Engineer: The target is a bacterial cytotoxin: MASKDRIRRKLRVPEEVVALIRGCHPQLKRKIKAGLRHILTEPESGKSLKDELEGIKSYRISRFRIIYRISSKQIIDVVAVGPRKTIYEETYRIIKKESNP
The starting antibody Fv is: VH: DVQLQESGPSLVKPSQTLSLTCSVTGDSVTRGFWSWIRKFPGNRLEYMGYVFSKESTRYNPSLKSRISITRDTSKNQYYLDLNSVTTEDTATYYCANLSYFYWGQGTLVTVSA VL: DIVLTQSPATLSVTPGNSVSLSCRASQSVKDDLHWYQQKSHESPRLLIKYASRRVSGIPSRFRGRGRGTRFRLSINSVETEDFGMYFCQQDRQPPYTFGGGTKLEIK

Predicted structure:
Amino acid sequence: MASKDRIRRKLRVPEEVVALIRGCHPQLKRKIKAGLRHILTEPESGKSLKDELEGIKSYRISRFRIIYRISSKQIIDVVAVGPRKTIYEETYRIIKKESNP
Amino acid sequence: DVQLQESGPSLVKPSQTLSLTCSVTGDSVTRGFWSWIRKFPGNRLEYMGYVFSKESTRYNPSLKSRISITRDTSKNQYYLDLNSVTTEDTATYYCANLSYFYWGQGTLVTVSA
Amino acid sequence: DIVLTQSPATLSVTPGNSVSLSCRASQSVKDDLHWYQQKSHESPRLLIKYASRRVSGIPSRFRGRGRGTRFRLSINSVETEDFGMYFCQQDRQPPYTFGGGTKLEIK
């Protein structure tokens, strides 16, 4: 453990996010995939969100954000990917829908 | 439980600004979507807009030049200002938090000379 | 804007019979479609959230179905307290919108 740089982690990506990434312009798609890879190796590198979004992190890619949470020491859940302008409202809606069975 | 209560004038003259207050108890106006909705005579509902988090607002385009939704976190209130009203703005006005599907009781505002 | 078109505008029904109300969206709202009942002089009452999830305390005779652009609210064996207005509402995309409503009235 102490002699290793990396911990094996699993990234869980919702189908809606996979579809969004698949539909992106190639340059943006490459940046999003690189960001996901960085989150896997450095899960604490995203900005911690506040208030009603506490416990969730935001990773910047130009005008886009990858919203994720560290669900366990080995599991990272992507919540949403999208433009900065709308992503936090969308994230809140997703979280409230999850807690609204 | 969350409770929402509308307050403000019941009668407004044409060309004036309609201003309403929603007082919120049981939750903080800093969380979720805090909305204004109105019901016209004839039972048509219109979603007027909302405020979300600090500076994020969304308005119905039909009202975009006339509407403002703001909040005061210290009073736990949020507000509707609708400028340049006409008789067609006569309606029952509701405040609502549609993150939890809570509604106020509604307040009838009549626009009349 | 996403337009929600409800039909029919009015449904006349004898208590005990079943009805189905339609809501069509001008573009996909996935399952972010909610159904309300509103009686005279009352606030809207949520019946069904997210197309098909019946709210606690709502009788099982109310059932929602649909996804995307076509949604239905069914009421089996209509009771006298069910008469009133019914609205669909979407919160998929701002500005959020309501349908024009269906009036359920006694035949």
């Amino acid at each position: 453990m102490a002699s290793k740089d990396r911990i094996r982690r699993k990234l869980r990506v919702p189908e809606e996010v996979v579809a969004l990434i698949r539909g992106c312009h190639p340059q943006l798609k490459r940046k999003i995939k690189a960001g996901l890879r960085h989150i896997l190796t450095e899960p604490e590198s995203g900005k911690s969100l506040k208030d009603e979004l506490e416990g969730i992190k935001s990773y910047r890619i130009s005008r886009f954000r990858i919203i994720y949470r560290i669900s366990s020491k080995q599991i990272i859940d992507v919540v949403a990917v999208g433009p900065r302008k709308t992503i936090y409202e969308e994230t809140y809606r997703i979280i409230k829908k999850e807690s609204n069975p | 439980d969350v409770q929402l209560q509308e307050s403000g004038p019941s009668l407004v003259k044409p060309s004036q600004t309609l201003s309403l207050t929603c007082s919120v108890t049981g939750d903080s106006v800093t969380r979720g979507f805090w909305s204004w909705i109105r019901k016209f005579p004839g039972n048509r509902l219109e979603y007027m807009g909302y405020v979300f988090s600090k500076e994020s607002t969304r308005y119905n385009p039909s009202l975009k030049s006339r509407i403002s939704i703001t909040r005061d976190t210290s009073k736990n209130q949020y507000y509707l200002d609708l400028n340049s009203v006409t008789t067609e703005d006569t309606a029952t006005y509701y405040c609502a938090n549609l993150s939890y599907f809570y509604w106020g009781q509604g307040t009838l505002v009549t626009v009349s000379a | 804007d996403i337009v929600l078109t409800q039909s029919p505008a009015t449904l006349s029904v004898t208590p005990g019979n079943s009805v189905s109300l339609s809501c069509r969206a001008s573009q996909s709202v996935k399952d972010d479609l909610h159904w309300y009942q509103q009686k005279s002089h009352e606030s809207p009452r949520l019946l069904i959230k997210y197309a098909s999830r019946r709210v606690s305390g709502i009788p099982s005779r109310f059932r929602g179905r649909g996804r995307g652009t076509r949604f239905r609210l069914s009421i089996n064996s209509v009771e006298t307290e069910d008469f009133g207005m019914y609205f669909c509402q979407q919160d998929r995309q701002p500005p959020y919108t309501f349908g024009g409503g269906t009036k359920l009235e006694i035949k």
Where do they meet?

Analyst: Mainly along the target's helix from Tyr88 to Lys97, and nearby loops. The heavy chain covers target Glu89, Tyr92 and Lys96, while the light chain faces Arg93, Lys97 and Asn100. Numbering is sequential along each chain. Structures and outcomes alike are computed rather than measured, each effect reflecting how a predicted interface is rated.

Engineer: Light-chain Asp31 forms a salt bridge with target Lys97, and light-chain Arg53 hydrogen-bonds to target Asn100's backbone. Does changing aspartate 31 to tyrosine and arginine 53 to leucine give the target a stronger partner?

Analyst: No, a far weaker one is predicted, with no reliable placement. Losing both polar links may be responsible, though their effects can't be separated. The start remains the baseline.

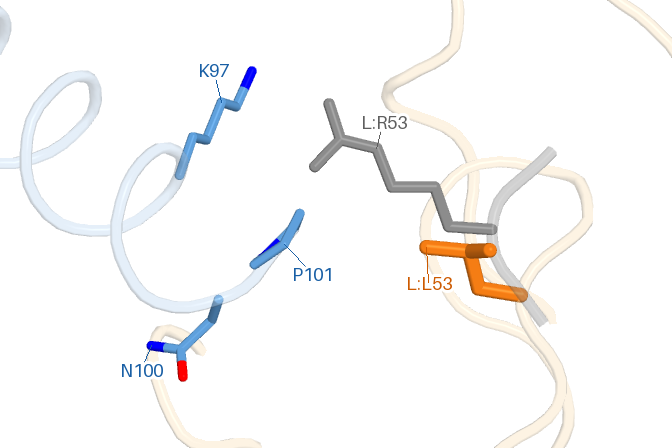
Light-chain arginine 53 to leucine near target Lys97, Asn100 and Pro101, with the old side chain gray, the new orange and the target blue. Throughout, dashed lines are the polar contacts of just the one model drawn; the text follows the consensus of the predictions, so the two can differ.

Engineer: Take heavy-chain tyrosine 100 to glutamate, with light-chain aspartate 32 to tyrosine and arginine 92 to lysine. Tyr100 hydrogen-bonds to target Lys96, Asp32 pairs with target Arg93 and Lys97, and Arg92 sits near the like-charged Arg93. Does this design retain, exceed or fall short of baseline binding?

Analyst: It is predicted to exceed it, and becomes the baseline. Heavy-chain Glu100 forms a salt bridge with target Lys96, light-chain Tyr32 rests against target Lys97, and light-chain Lys92 pairs with target Glu16. Better charge matching probably helps, but no single substitution can take the credit.

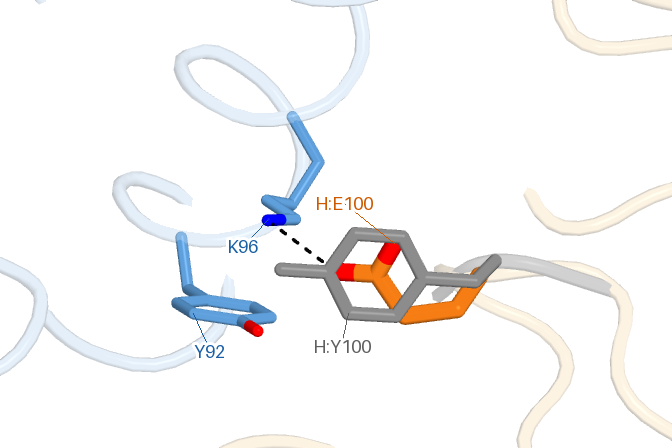
Heavy-chain tyrosine 100 to glutamate, with target Tyr92 and Lys96.

Engineer: Heavy-chain Ser99 grazes target Tyr92, Lys96 and Asn100. What is your verdict on serine 99 to arginine?

Analyst: Unfavourable; predicted binding drops sharply. The arginine lies against target Tyr92 and Arg93, and Arg93 loses contact with heavy-chain Phe33 and light-chain Tyr96. A bulky cation likely crowds and repels it.

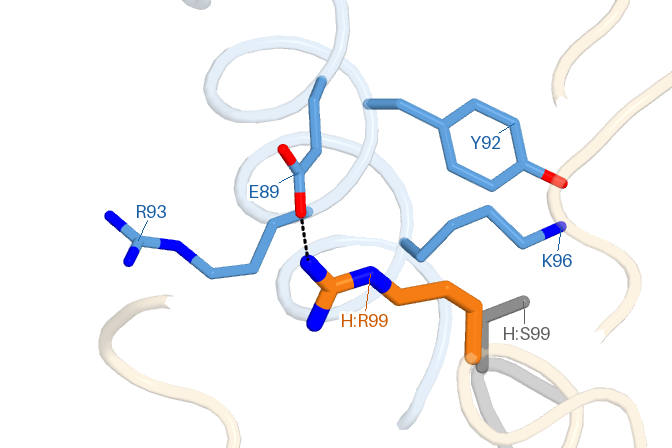
Heavy-chain serine 99 to arginine, with target Tyr92, Arg93 and Lys96.

Engineer: Heavy-chain Phe52 touches target Tyr88, Glu89 and Tyr92, and heavy-chain Arg58 pairs with that glutamate. With phenylalanine 52 to leucine and arginine 58 to histidine, is binding tighter or looser?

Analyst: Looser, as modelled. Leucine keeps only target Tyr88, and histidine makes no lasting contact. Reduced packing and the missing salt bridge could both contribute.

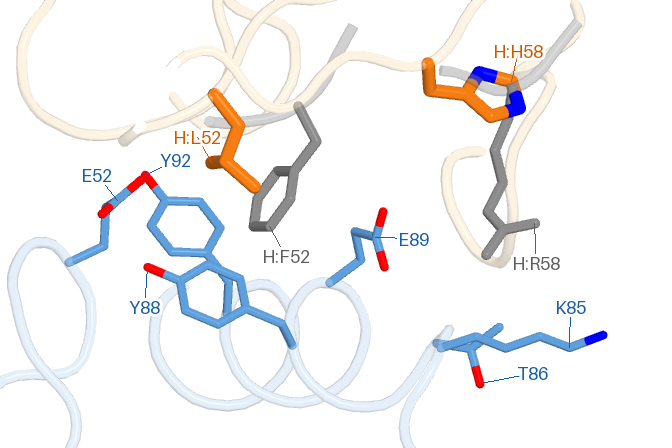
Heavy-chain phenylalanine 52 to leucine and arginine 58 to histidine, with target Tyr88, Glu89 and Tyr92.

Engineer: Heavy-chain Arg31 touches target Glu52, while heavy-chain Phe33 and Phe52 both cover target Glu89 and Tyr92. Do arginine 31 to histidine, phenylalanine 33 to leucine and phenylalanine 52 to threonine make a stronger partner?

Analyst: No, a much weaker one is expected, and its position is uncertain. Removing both rings plausibly strips too much packing from the helix.

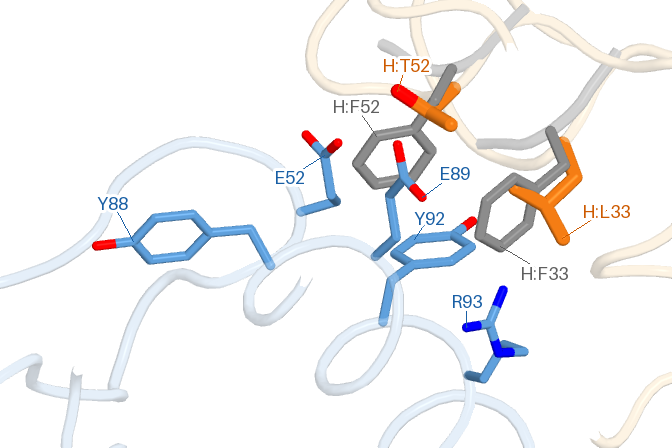
Heavy-chain phenylalanine 33 to leucine and phenylalanine 52 to threonine, overlaid on the earlier pose near target Glu89 and Tyr92.

Engineer: Light-chain Tyr50 lies against target Lys97 and Asn100. Does tyrosine 50 to serine retain, exceed or fall short of baseline binding?

Analyst: It falls far short in the prediction, with no dependable binding arrangement. Serine is probably too small to replace the ring's surface.

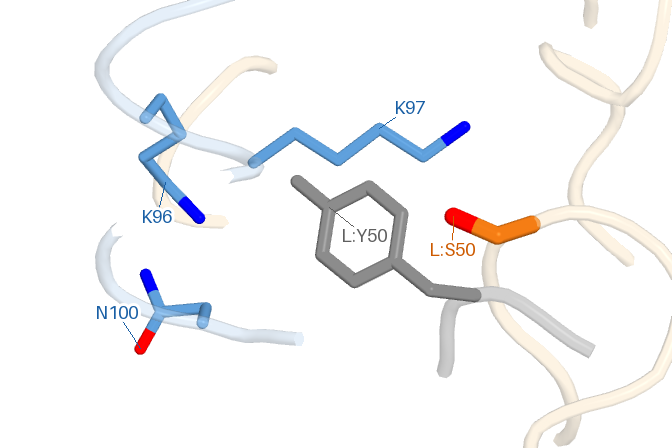
Light-chain tyrosine 50 to serine, with target Lys96, Lys97 and Asn100.

Engineer: And your verdict on light-chain tyrosine 50 to glutamine, at those same contacts?

Analyst: Unfavourable; computed binding falls steeply, again without a settled placement. A longer polar side chain fails too, suggesting that the flat ring matters.

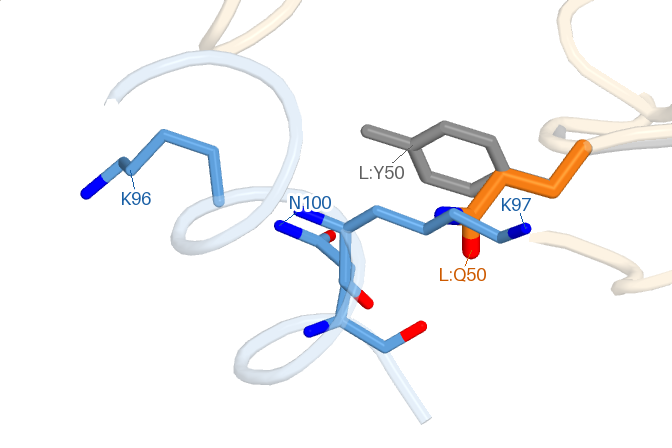
Light-chain tyrosine 50 to glutamine, overlaid on the earlier pose near target Lys97 and Asn100.

Engineer: Light-chain Tyr32 also rests on target Lys97. Is the tyrosine 32 to glycine design tighter or looser?

Analyst: Looser, by prediction. Glycine keeps no consistent contact, so the ring's packing against the lysine appears useful.

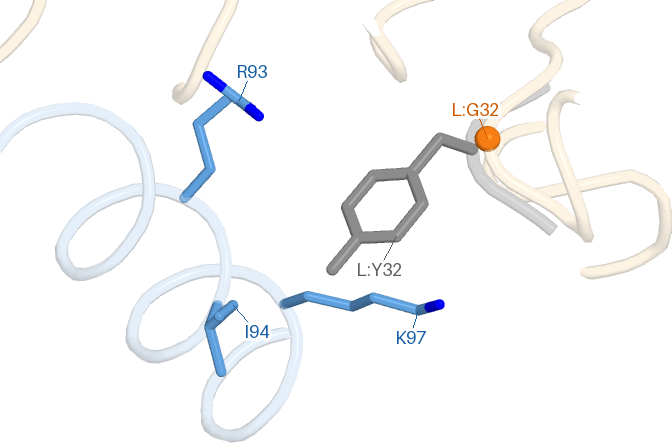
Light-chain tyrosine 32 to glycine, with target Arg93, Ile94 and Lys97.

Engineer: Heavy-chain Phe33 touches target Glu89, Tyr92 and Arg93, and heavy-chain Ser56 hydrogen-bonds to that glutamate. Do phenylalanine 33 to methionine and serine 56 to threonine give a stronger partner?

Analyst: Yes, a stronger one is predicted, and both join the baseline. Methionine keeps target Glu89 and Tyr92, threonine only brushes Glu89, and light-chain Lys92's backbone gains a hydrogen bond to target Arg93. Flexible methionine may fit better, but neither substitution is tested alone.

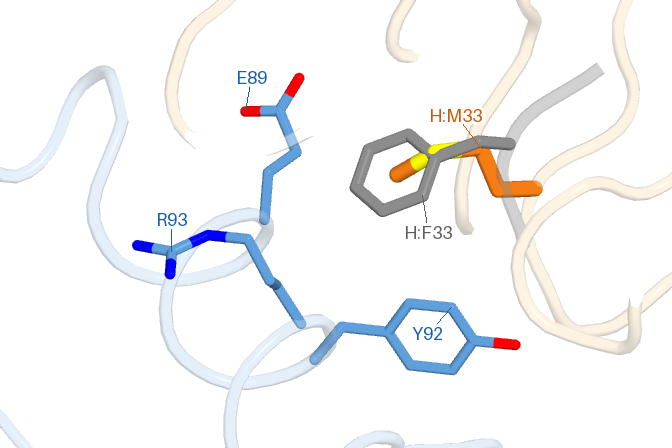
Heavy-chain phenylalanine 33 to methionine, with target Glu89, Tyr92 and Arg93.

Engineer: Consider heavy-chain phenylalanine 52 to isoleucine, with light-chain aspartate 31 to tryptophan and arginine 53 to isoleucine. The phenylalanine touches target Glu52, Tyr88, Glu89 and Tyr92, the aspartate pairs with target Lys97, and the arginine bonds to the target backbone at Lys97 and Asn100. How does binding compare with the baseline?

Analyst: It is predicted to fall far short, and no trustworthy complex emerges. Losing a ring and polar links together likely weakens both chains' hold.

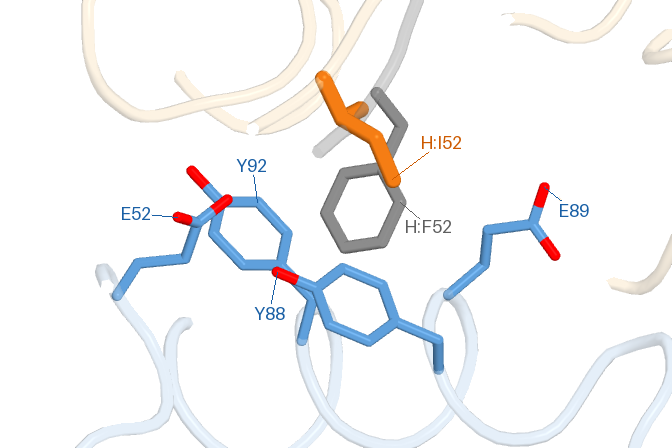
Heavy-chain phenylalanine 52 to isoleucine, with target Glu52, Tyr88, Glu89 and Tyr92.

Engineer: What verdict for heavy-chain tyrosine 50 to valine and serine 99 to tyrosine, plus light-chain lysine 30 to asparagine? The originals respectively hydrogen-bond to target Glu89, touch target Tyr92 and pair with target Glu16.

Analyst: Unfavourable; modelled binding goes down. Valine scarcely reaches target Glu89, and asparagine offers target Glu16 only a hydrogen bond. The new tyrosine bonds to target Glu89 and touches Tyr92, Arg93 and Lys96, but heavy-chain Phe52 loses Glu89 and Tyr92. The gains apparently don't repay the losses.

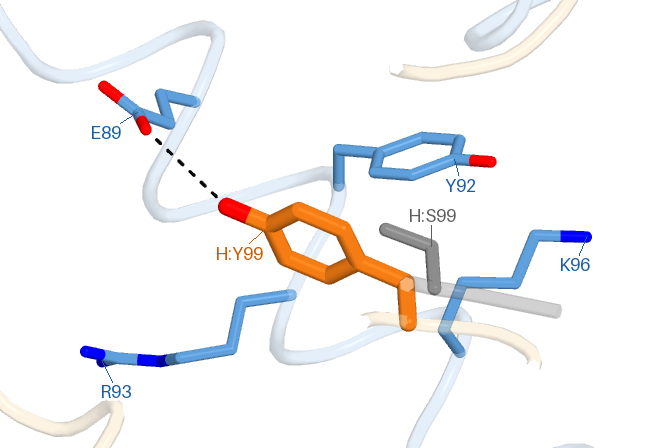
Heavy-chain serine 99 to tyrosine, with target Glu89, Tyr92, Arg93 and Lys96.

Engineer: Light-chain Asp31 pairs with target Lys97, and light-chain Tyr32 now touches target Arg93 and Lys97. Is binding tighter or looser with aspartate 31 to asparagine and tyrosine 32 to glutamate?

Analyst: Much looser, as computed. Asparagine hydrogen-bonds to target Lys97 and glutamate takes over the salt bridge, but light-chain Arg53 loses its contacts there. That lysine seems to need packing as well as an opposite charge.

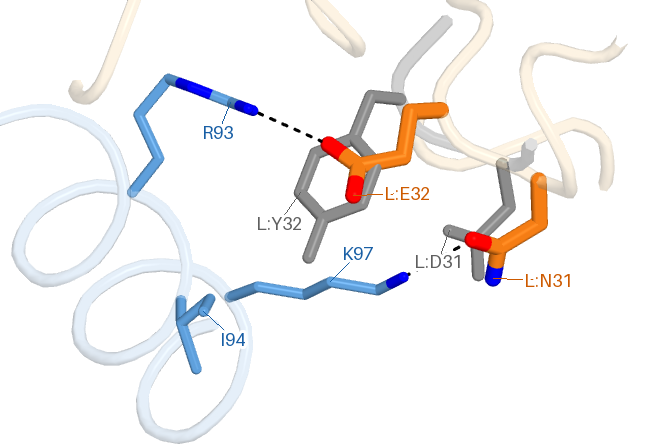
Light-chain aspartate 31 to asparagine and tyrosine 32 to glutamate, with target Arg93, Ile94 and Lys97.

Engineer: Light-chain Tyr96 has no persistent target contact in this baseline. Does tyrosine 96 to phenylalanine make a stronger partner?

Analyst: Yes, the prediction is stronger, and this becomes the baseline. Phenylalanine settles against target Arg93 and heavy-chain Ser99 reaches target Lys96, although heavy-chain Phe52 leaves target Tyr88 and light-chain Tyr32 leaves Arg93. Dropping the hydroxyl may let the ring sit better beside the arginine.

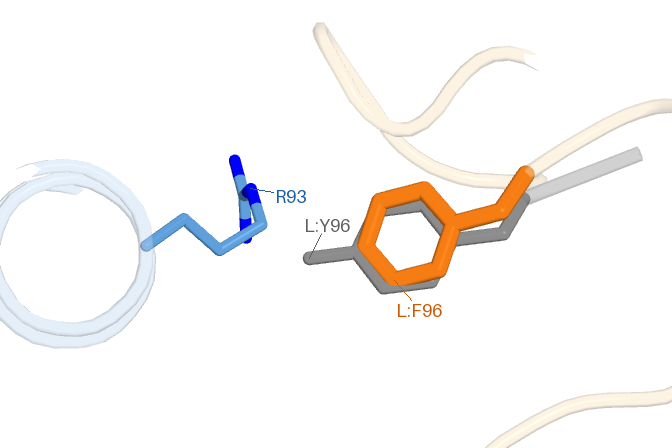
Light-chain tyrosine 96 to phenylalanine, with target Arg93.

Engineer: Heavy-chain Arg58 pairs with target Glu89 and bonds to target Lys85's backbone. Does arginine 58 to asparagine retain, exceed or fall short of baseline binding?

Analyst: It roughly retains it in the prediction, and the baseline stays. Asparagine makes no stable contact, and heavy-chain Tyr50 loses its hydrogen bond to target Glu89. The contacts don't explain why this costs so little.

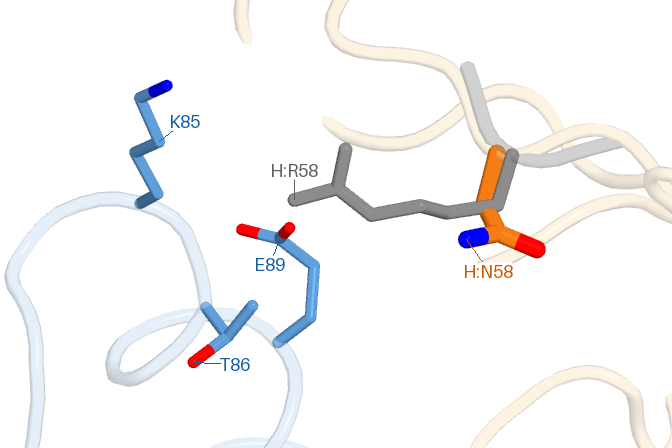
Heavy-chain arginine 58 to asparagine, with target Lys85, Thr86 and Glu89.

Engineer: Your verdict on heavy-chain tyrosine 50 to alanine, with light-chain aspartate 31 to asparagine and arginine 53 to lysine? The originals respectively engage the target's Glu89, its Lys97, and its backbone at Lys97 and Asn100.

Analyst: Unfavourable; expected binding drops greatly, leaving the placement unresolved. Alanine removes a ring, asparagine a charge, and lysine the arginine's branched hydrogen-bonding tip; any could matter.

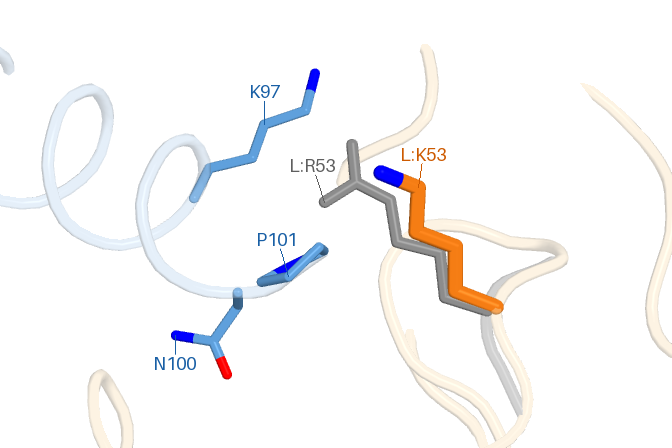
Light-chain arginine 53 to lysine, overlaid on the earlier pose near target Lys97, Asn100 and Pro101.

Engineer: Heavy-chain Phe52 touches target Glu52, Glu89 and Tyr92. Is the phenylalanine 52 to aspartate design tighter or looser?

Analyst: Far looser by prediction, with no clear docking position. Aspartate likely sacrifices packing while repelling both target glutamates.

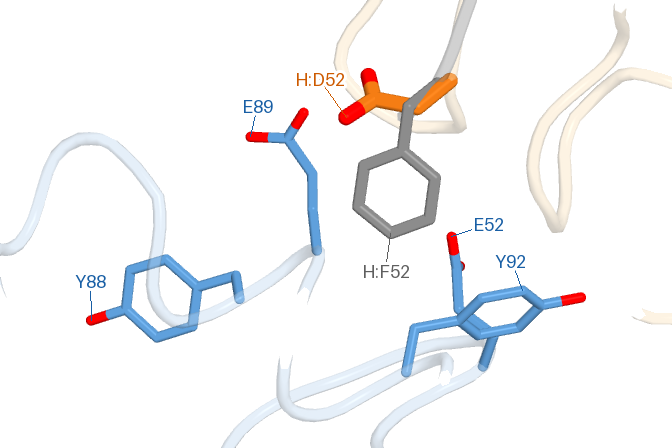
Heavy-chain phenylalanine 52 to aspartate, overlaid on the earlier pose near target Glu52, Glu89 and Tyr92.

Engineer: Which design is best overall?

Analyst: The one carrying heavy-chain Met33, Thr56 and Glu100 with light-chain Tyr32, Lys92 and Phe96. Its predicted binding is far better than the start's, and its interface is confidently modelled.
Its sequence is: VH: DVQLQESGPSLVKPSQTLSLTCSVTGDSVTRGMWSWIRKFPGNRLEYMGYVFSKETTRYNPSLKSRISITRDTSKNQYYLDLNSVTTEDTATYYCANLSEFYWGQGTLVTVSA VL: DIVLTQSPATLSVTPGNSVSLSCRASQSVKDYLHWYQQKSHESPRLLIKYASRRVSGIPSRFRGRGRGTRFRLSINSVETEDFGMYFCQQDKQPPFTFGGGTKLEIK

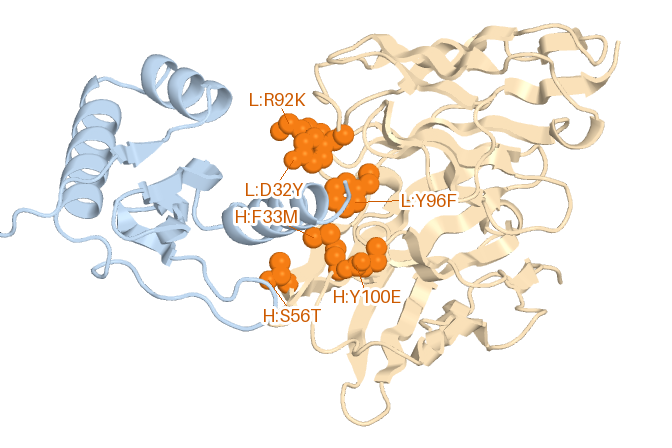
The whole final complex, with the target pale blue, the binder pale orange and the changed side chains as orange spheres.

Engineer: What does this target want from a binder?

Analyst: The predictions favour packing along its helix, bordered by matching charges. On the heavy chain, that means Met33 and the Tyr50 and Phe52 rings around target Glu89 and Tyr92, a small residue at 99, and an acid at 100 for target Lys96. Heavy-chain Arg58 appears replaceable.

On the light chain, they favour rings at 32 and 50 against target Lys97 and phenylalanine at 96 against target Arg93, each supported by single substitutions. Light-chain Asp31 and Arg53 near target Lys97, and lysines 30 and 92 facing target Glu16, also look useful, though that evidence comes from combined changes. The predictions argue against bulk at heavy-chain 99, an acid at heavy-chain 52, and trading the rings beside target Lys97 for small or polar side chains.